Researcher: A histidine on one of the target's helices, right beside a tyrosine, stands out at this site. The target is a bacterial HicA family toxin from a type II toxin-antitoxin system, and the binder is a nanobody, numbered sequentially along its chain.

Target sequence: MKLPRDLSGTEVARRLARHYGYRVTRTRGSHMTVTLTARGEDHQVTVPRHRDVRIGTLNAIIADVAAFLGLPKQAVCDTLFG

Starting nanobody: QVQLQESGGGLVQPGGSLRLSCAASGSISKIYGMGWYRQAPGKQREQVATIFKFGLLIYADSVKGRFTISRDNAKNTVYLQMNSLKPEDTAVYYCNAHFQLRNGEYGSSWGQGTQVTVSS

Co-folded model of the target and the binder:
């Protein structure tokens, strides 16, 4: 799975909002929380606000979203960055 | 390989309706999600509506209340009912699907697009 470099946290959050309906529900310091309500649950993901989200952090965000949505990580990656 | 076939586009007056269809065919074991994106000239492609296998529906804010996505799992087909169409809805509409292939591997595909034009 090939992940983009040089994405800001704001852009990651925007793509999560655009493609899956996550919305920023809290911003504090260097991090924001994006939340999706689905299947009767709220799912919260912490996204760093940094200009360049590290690849390891991006991978963890993707895995967390994929697990909640019941999708392969590859499907989430393709949707967000393909 | 997997092919997506769109149909149902066309020319319609403001306030009118169209129904798009997209059928997936090929070596598919299951569909994780299917949906519609659109691209107007000079603009980036944007999500319109997506339906996931567990039932989550995502709509762009600009189409909520006017468009309805649905699926027929037996036919691997997704539909987009577009009501109260506006000139701003004019675009090429593309079907997209994410699926598991029969060999167990993940795949994704895009259709060729269907033109929707809303004009008097």
């Amino acid at each position: 799975m090939k992940l983009p470099r040089d994405l800001s946290g704001t852009e990651v959050a925007r793509r999560l909002a655009r493609h899956y309906g996550y919305r920023v529900t809290r911003t504090r310091g260097s991090h924001m929380t994006v939340t999706l309500t689905a299947r009767g649950e709220d799912h919260q993901v912490t996204v760093p606000r940094h200009r360049d989200v590290r690849i390891g952090t991006l991978n963890a965000i993707i895995a967390d979203v994929a697990a909640f949505l019941g999708l392969p990580k590859q499907a989430v990656c393709d949707t967000l960055f393909g | 390989q997997v092919q997506l076939q769109e149909s149902g586009g066309g020319l319609v007056q403001p306030g009118g309706s169209l129904r798009l269809s997209c059928a997936a065919s090929g070596s598919i074991s299951k569909i994780y999600g299917m949906g519609w994106y659109r691209q107007a000239p000079g603009k980036q492609r944007e999500q319109v509506a997506t339906i996931f296998k567990f039932g989550l529906l995502i709509y762009a804010d600009s189409v909520k209340g006017r468009f309805t996505i649905s699926r027929d799992n037996a036919k691997n087909t997704v539909y987009l009912q577009m009501n109260s169409l506006k000139p701003e809805d004019t675009a090429v509409y593309y079907c997209n699907a994410h699926f598991q292939l029969r060999n167990g591997e993940y795949g994704s595909s895009w259709g060729q697009g269907t033109q929707v034009t809303v004009s008097s």

How do they fit together?

Modeller: The structures and outcomes here all come from computation, with no laboratory measurement behind them. That histidine, the target's His19, hydrogen-bonds with the binder's framework residues Tyr37 and Gln47. The binder's CDR2 covers the target's Tyr20, Ala38, Arg39, Leu69 and Leu71, CDR1 touches Pro72, and CDR3 lies along the helix bearing Gln74, Ala75, Asp78 and Thr79. Each mutant is compared with the parent, the best design so far.

Researcher: What happens with Ile58→Val and Tyr106→Arg in the binder?

Modeller: The pair is predicted to be strongly deleterious. In the parent, CDR2's Ile58 rests on the target's Tyr20, while CDR3's Tyr106 lies over Gln74, Ala75 and Asp78 and hydrogen-bonds to Asp78. The mutant has no reliable pose, and neither mutation can be blamed separately.

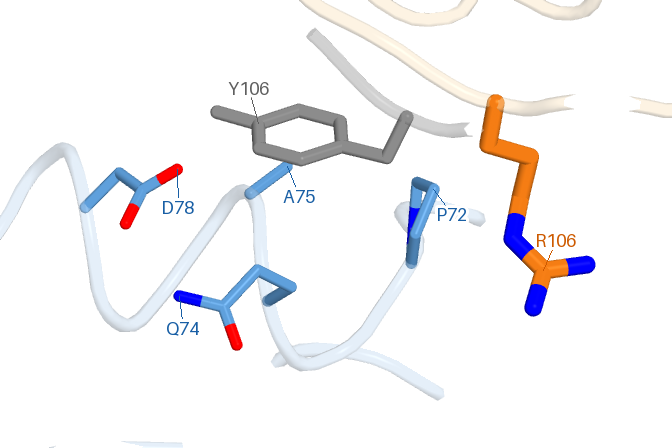
Tyr106→Arg near the target's Pro72, Gln74, Ala75 and Asp78, with the old side chain gray, the new one orange and target residues blue. Dashes in these pictures mark polar contacts in a single prediction; a bond that most other predictions lack is treated as absent in the text.

Researcher: And Tyr32→Val, in CDR1?

Modeller: A large predicted loss. Tyr32 sits against the target's Pro72, and with valine the complex cannot be placed with confidence. Aromatic rings stack well on proline, and a short, branched side chain probably cannot replace that surface.

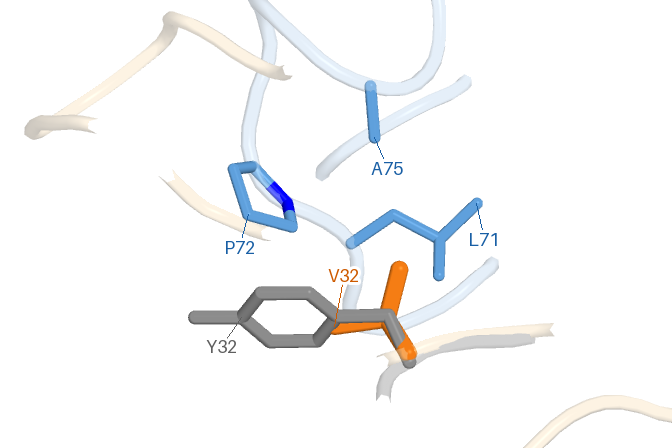
Tyr32→Val, overlaid on the parent's pose, near the target's Leu71, Pro72 and Ala75.

Researcher: What about Tyr32→Lys with Ile58→Val?

Modeller: This too is predicted to be strongly deleterious. The residues that met the target's Pro72 and Tyr20 both change, and no dependable pose remains. Lysine has length but no flat face for the proline, though Val58 may contribute too.

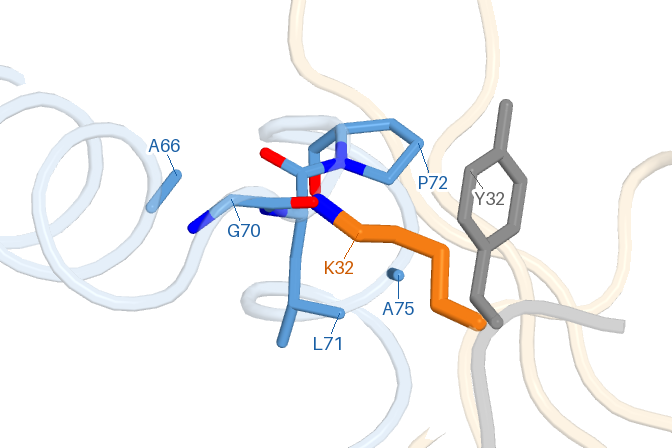
Tyr32→Lys, overlaid on the parent's pose, near the target's Gly70, Leu71 and Pro72.

Researcher: How do Phe54→Leu and His98→Tyr fare?

Modeller: They give a large predicted loss, with an uncertain pose. CDR2's Phe54 contacts the target's Arg39 and Leu69, and CDR3's His98 touches Ala75 and hydrogen-bonds to Thr79. A longer tyrosine might not fit that bond's geometry, but this mutant cannot separate the mutations.

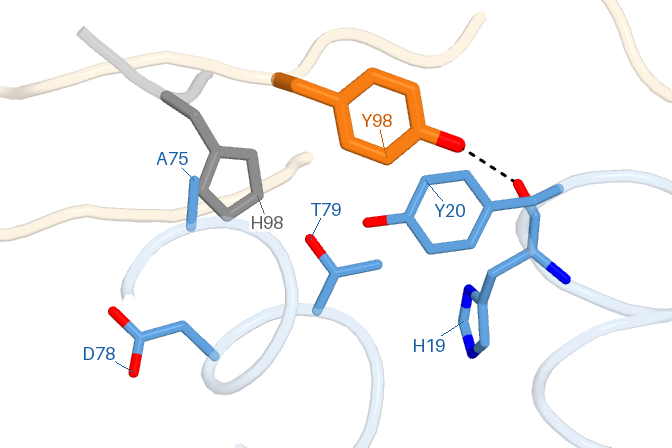
His98→Tyr near the target's Ala75, Asp78 and Thr79.

Researcher: Phe52→Met, in CDR2?

Modeller: That is predicted to be neutral, so the parent stays. Phenylalanine meets the target's Tyr20 and Leu71, whereas methionine keeps only Leu71. The target's His19 also trades packing with the binder's Gln47 for packing with Ile58. A flexible hydrophobic side chain seems an adequate substitute here.

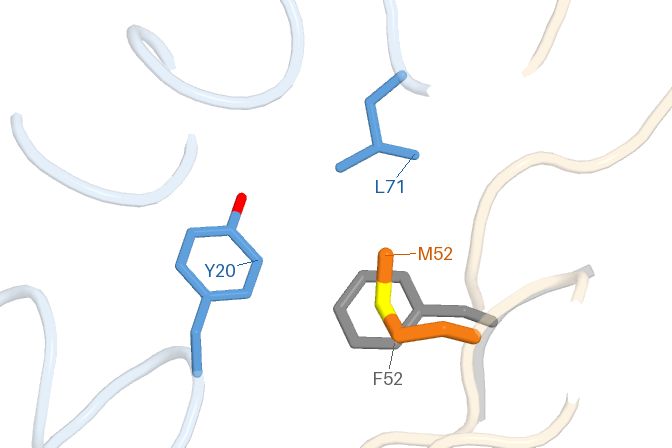
Phe52→Met beside the target's Tyr20 and Leu71.

Researcher: What does Ile58→Thr do?

Modeller: It makes essentially no predicted difference and is not kept. Threonine retains isoleucine's contact with the target's Tyr20, touches His19 and hydrogen-bonds to its backbone. Meanwhile the binder's Arg45 loses its backbone hydrogen bond to Arg18, so the changes may cancel.

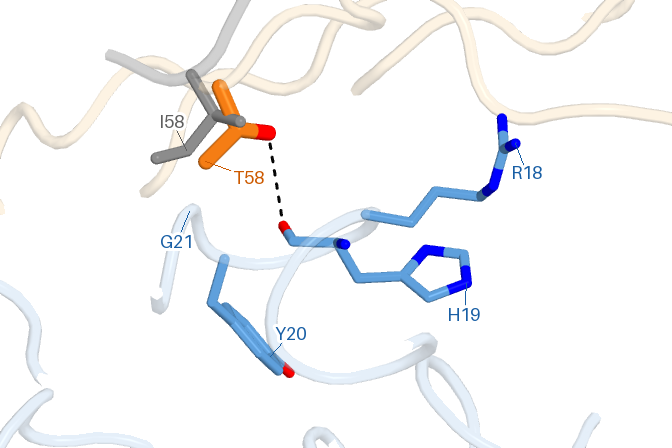
Ile58→Thr beside the target's Arg18, His19, Tyr20 and Gly21.

Researcher: Suppose Tyr32→Gly comes with Phe52→Leu.

Modeller: The prediction is a large loss. The rings that covered the target's Pro72, Tyr20 and Leu71 are gone, and the pose becomes unreliable. Since valine at 32 was costly alone, glycine is a plausible cause, but leucine's share is unknown.

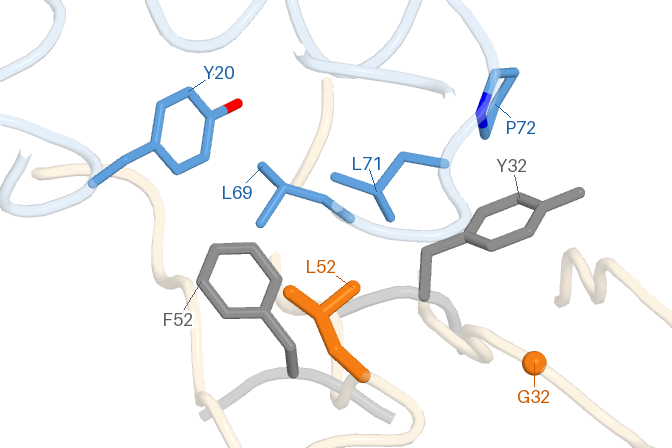
Phe52→Leu and Tyr32→Gly near the target's Tyr20, Leu69, Leu71 and Pro72.

Researcher: And Tyr106→Glu with Ser108→Leu, both in CDR3?

Modeller: Together they are predicted to be strongly deleterious, leaving no trustworthy pose. Tyr106 hydrogen-bonded to the target's Asp78, which Ser108 only grazed. Glutamate removes the ring and would bring negative charge toward that aspartate, while leucine offers it no polar partner. Either could matter.

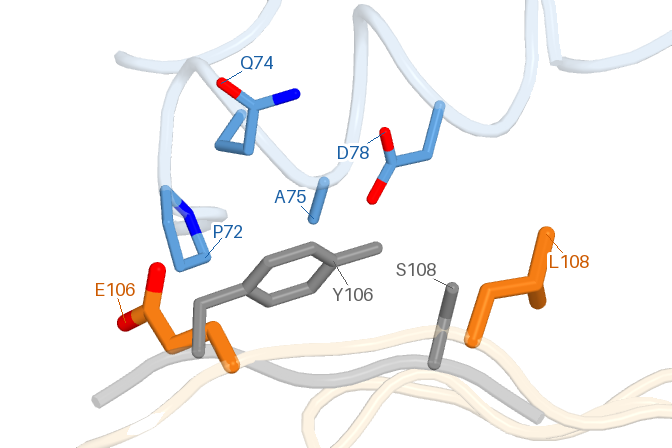
Tyr106→Glu and Ser108→Leu near the target's Pro72, Gln74, Ala75 and Asp78.

Researcher: What of Tyr32→Ala with Leu56→Arg?

Modeller: A large loss is predicted, again without a credible pose. Alanine removes the ring from the target's Pro72. Arginine replaces CDR2's nonpolar contact on Ala38 with a positive charge near Arg39. Both look unfavorable, though neither is isolated.

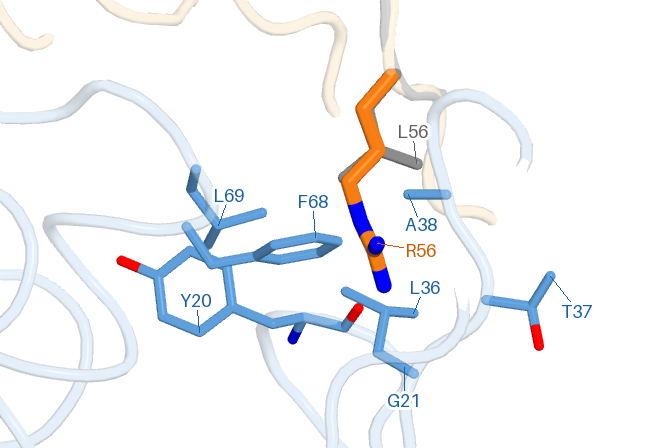
Leu56→Arg, overlaid on the parent's pose, near the target's Leu36, Ala38, Phe68 and Leu69.

Researcher: How about Ile31→Met with Leu56→Ile?

Modeller: This mutant is predicted to be strongly beneficial and becomes the parent. Leu56 met only the target's Ala38, but Ile56 also reaches Arg39 and Leu69, suggesting that its branching suits this patch better. Position 31, in CDR1, makes no consistent target contact before or after, although an indirect contribution remains possible.

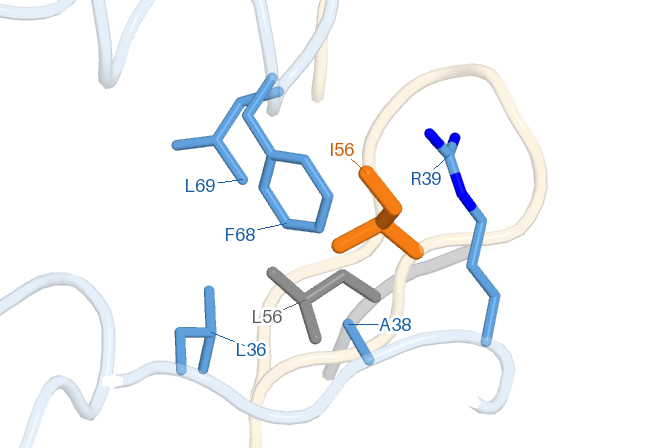
Leu56→Ile among the target's Leu36, Ala38, Arg39, Phe68 and Leu69.

Researcher: From there, Phe52→Trp and Ile56→Gln?

Modeller: They produce a plain predicted loss. Trp52 keeps the target's Tyr20 and Leu71, gives up Leu69, reaches Thr79 and hydrogen-bonds to the His19 backbone. Gln56 only skims the surface around Ala38, where isoleucine sat firmly. The binder shifts, losing the hydrogen bonds from its Tyr37 to His19 and its Arg45 to Arg18. Added bulk at 52, polarity at 56 or both could be responsible.

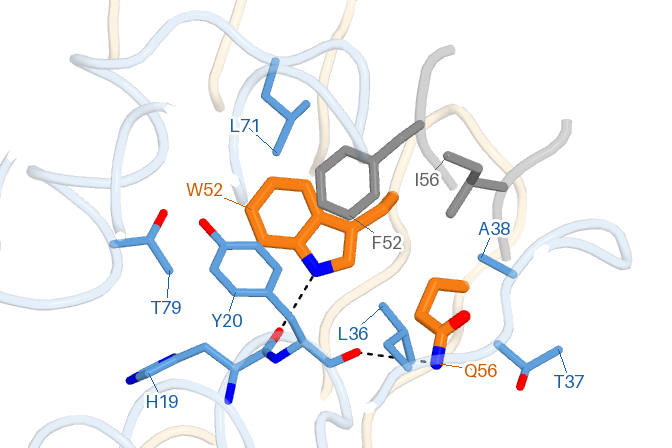
Phe52→Trp and Ile56→Gln near the target's His19, Tyr20, Ala38, Leu71 and Thr79.

Researcher: What about Phe54→Leu with Leu57→Ile?

Modeller: The pair brings a clear predicted gain, and both mutations are carried forward. Phe54 leaned on the target's Arg39 in the parent, whereas Leu54 settles against Leu69 and Gly70. Its CDR2 neighbor at 57 stays off the target with either side chain. A smaller residue may fit this turn better, but the credit cannot be divided. The result also casts suspicion on His98→Tyr in the earlier mutant containing Leu54.

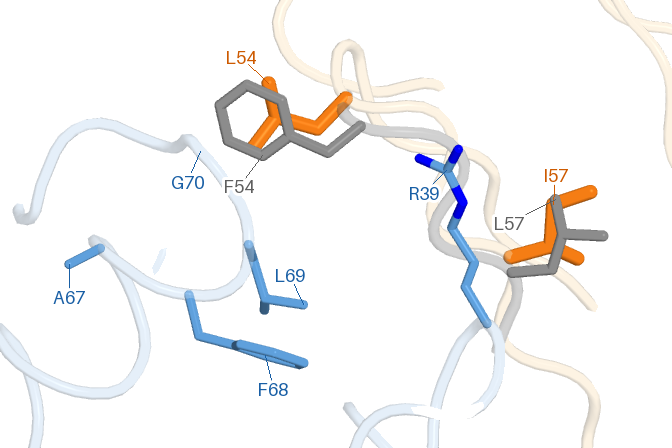
Phe54→Leu and Leu57→Ile, with the target's Arg39, Phe68, Leu69 and Gly70.

Researcher: And Leu54→Asn with His98→Ile?

Modeller: That combination is predicted to be neutral, so the parent is unchanged. Asn54 swaps leucine's packing for hydrogen bonds to the backbone of the target's Phe68 and Leu69, plus a backbone hydrogen bond with Arg39. Ile98 loses histidine's bond to Thr79 and hardly reaches Ala75. The two could be offsetting each other, or each could matter little.

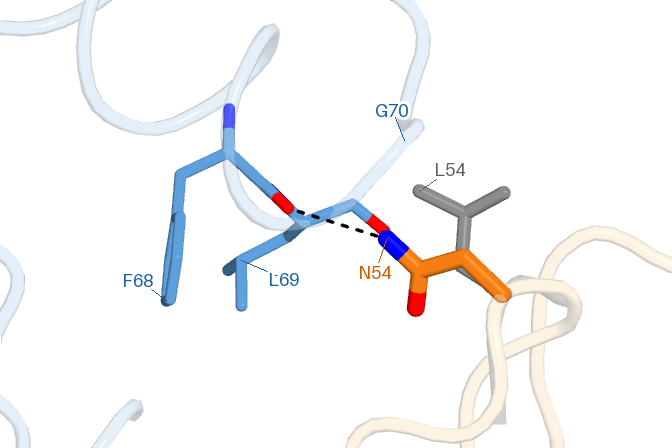
Leu54→Asn beside the target's Phe68, Leu69 and Gly70.

Researcher: Ile56→Glu together with Ile58→Arg?

Modeller: The predicted loss is large, and no convincing pose emerges. In this parent Ile56 covers the target's Ala38, Phe68 and Leu69, and Ile58 covers Tyr20. Burying charges against that mostly nonpolar surface is probably costly, whichever mutation dominates.

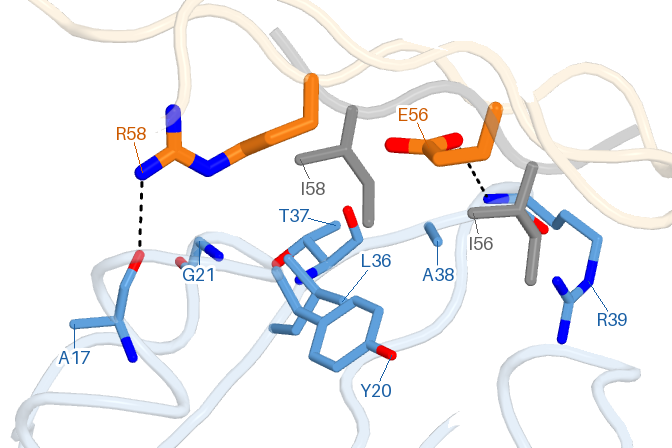
Ile56→Glu and Ile58→Arg near the target's Tyr20, Leu36, Ala38 and Arg39.

Researcher: How do Ile58→Tyr and Ser108→Asn compare with the parent?

Modeller: They are predicted to be strongly deleterious. Tyr58 extends beyond the target's Tyr20 to His19 and Gly21 and hydrogen-bonds to the Arg18 backbone. Asn108 bonds to Asp78, which serine scarcely reached. However, the binder's Tyr37 loses both its packing and its hydrogen bond with His19, even as Gln47 gains a bond to that residue's backbone. The bulky ring may disturb Tyr37, though the pairing leaves that unproven.

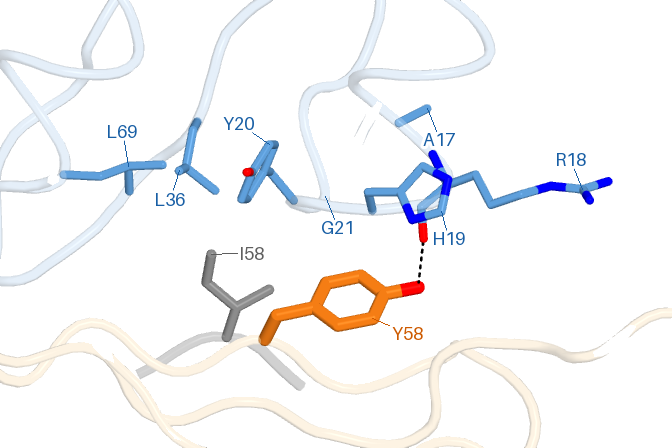
Ile58→Tyr near the target's Arg18, His19, Tyr20 and Gly21.

Researcher: What does Tyr106→Arg do alone?

Modeller: It causes a large predicted loss. Tyrosine spans the target's Pro72, Gln74, Ala75 and Asp78 and hydrogen-bonds to Asp78. Arginine keeps only Pro72 and forms no salt bridge with the aspartate. A new bond from the binder's Gln44 to Arg18 does not compensate. Since mutants with either charge at 106 fare badly, the ring and its hydroxyl seem to be what this helix suits.

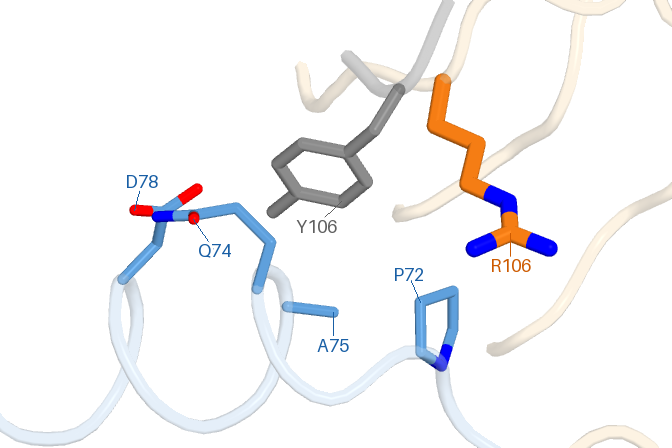
Tyr106→Arg beside the target's Pro72, Gln74, Ala75 and Asp78.

Researcher: And His98→Leu?

Modeller: That is predicted to be strongly deleterious. Leucine contacts the target's Leu71 instead of Ala75 and cannot hydrogen-bond to Thr79. The binder's Tyr32 gains Leu71 and its Gln44 bonds to Arg18, to no net benefit. Histidine's compact polar ring apparently fits in a way that the leucine does not.

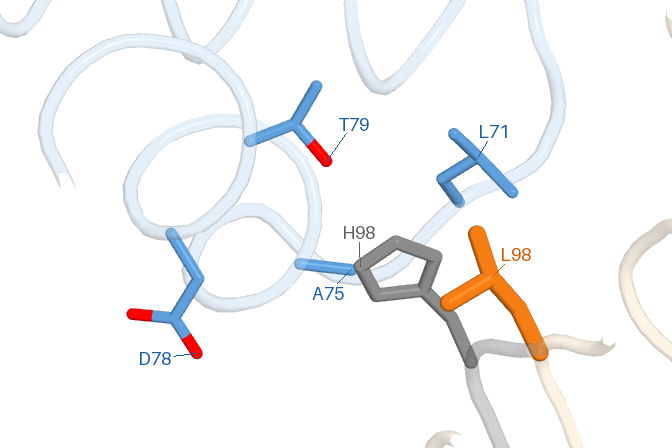
His98→Leu near the target's Leu71, Ala75, Asp78 and Thr79.

Researcher: What about Leu54→Asn by itself?

Modeller: It is predicted to be plainly beneficial and is kept. In place of leucine's packing on the target's Leu69 and Gly70, Asn54 again bonds to the Phe68 and Leu69 backbone and makes the backbone bond with Arg39. The binder's Gln44 also engages Arg18. A small amide is well suited to exposed backbone at a helix end, which may explain the gain. By comparison, His98→Ile probably cancelled this benefit in the neutral pair.

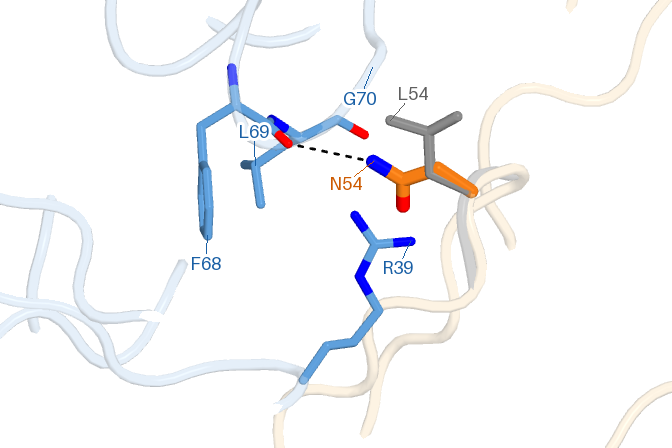
Leu54→Asn among the target's Arg39, Phe68, Leu69 and Gly70.

Researcher: Which design comes out best overall?

Modeller: That mutant, which differs from the start by Ile31→Met, Phe54→Asn, Leu56→Ile and Leu57→Ile. It represents a large predicted gain over the starting design, with a confidently modelled interface.

Final nanobody: QVQLQESGGGLVQPGGSLRLSCAASGSISKMYGMGWYRQAPGKQREQVATIFKNGIIIYADSVKGRFTISRDNAKNTVYLQMNSLKPEDTAVYYCNAHFQLRNGEYGSSWGQGTQVTVSS

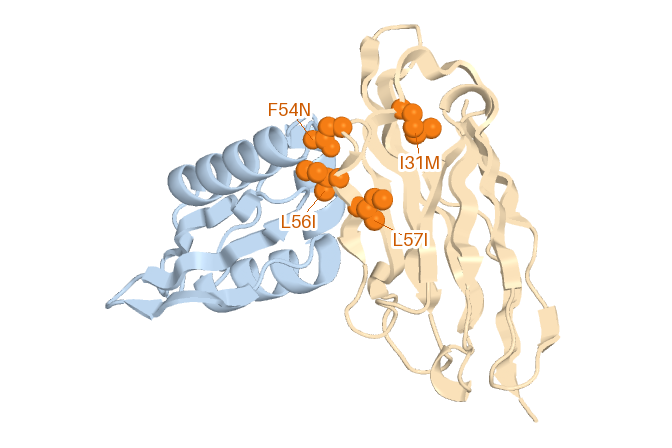
The whole final complex, with the target pale blue, the binder pale orange and the side chains that differ from the start as orange spheres.

Researcher: So what does this target want from a binder?

Modeller: The predictions favor keeping three binder residues, each costly to replace alone: Tyr32 on the target's Pro72, His98 bonded to Thr79, and Tyr106 lying along the helix and bonded to Asp78. The framework holds the other side of the site, with Tyr37 on His19, Gln44 and Arg45 at Arg18, and Asp61 in a salt bridge with Arg23, although none of these was mutated.

In CDR2, they favor asparagine at 54 for the target's backbone at Phe68 and Leu69, and a branched hydrophobic residue at 56 beside Ala38, with isoleucine's advantage seen only alongside Met31. Position 52 accepts phenylalanine or methionine against Leu71, and 58 accepts isoleucine or threonine against Tyr20.

They argue against losing the rings at 32 and 106 or putting an aliphatic residue at 98. On weaker evidence from paired mutations, they also disfavor charged or polar residues at 56 and bulky ones at 52 or 58, where new hydrogen bonds came at the expense of Tyr37's hold on the target's His19.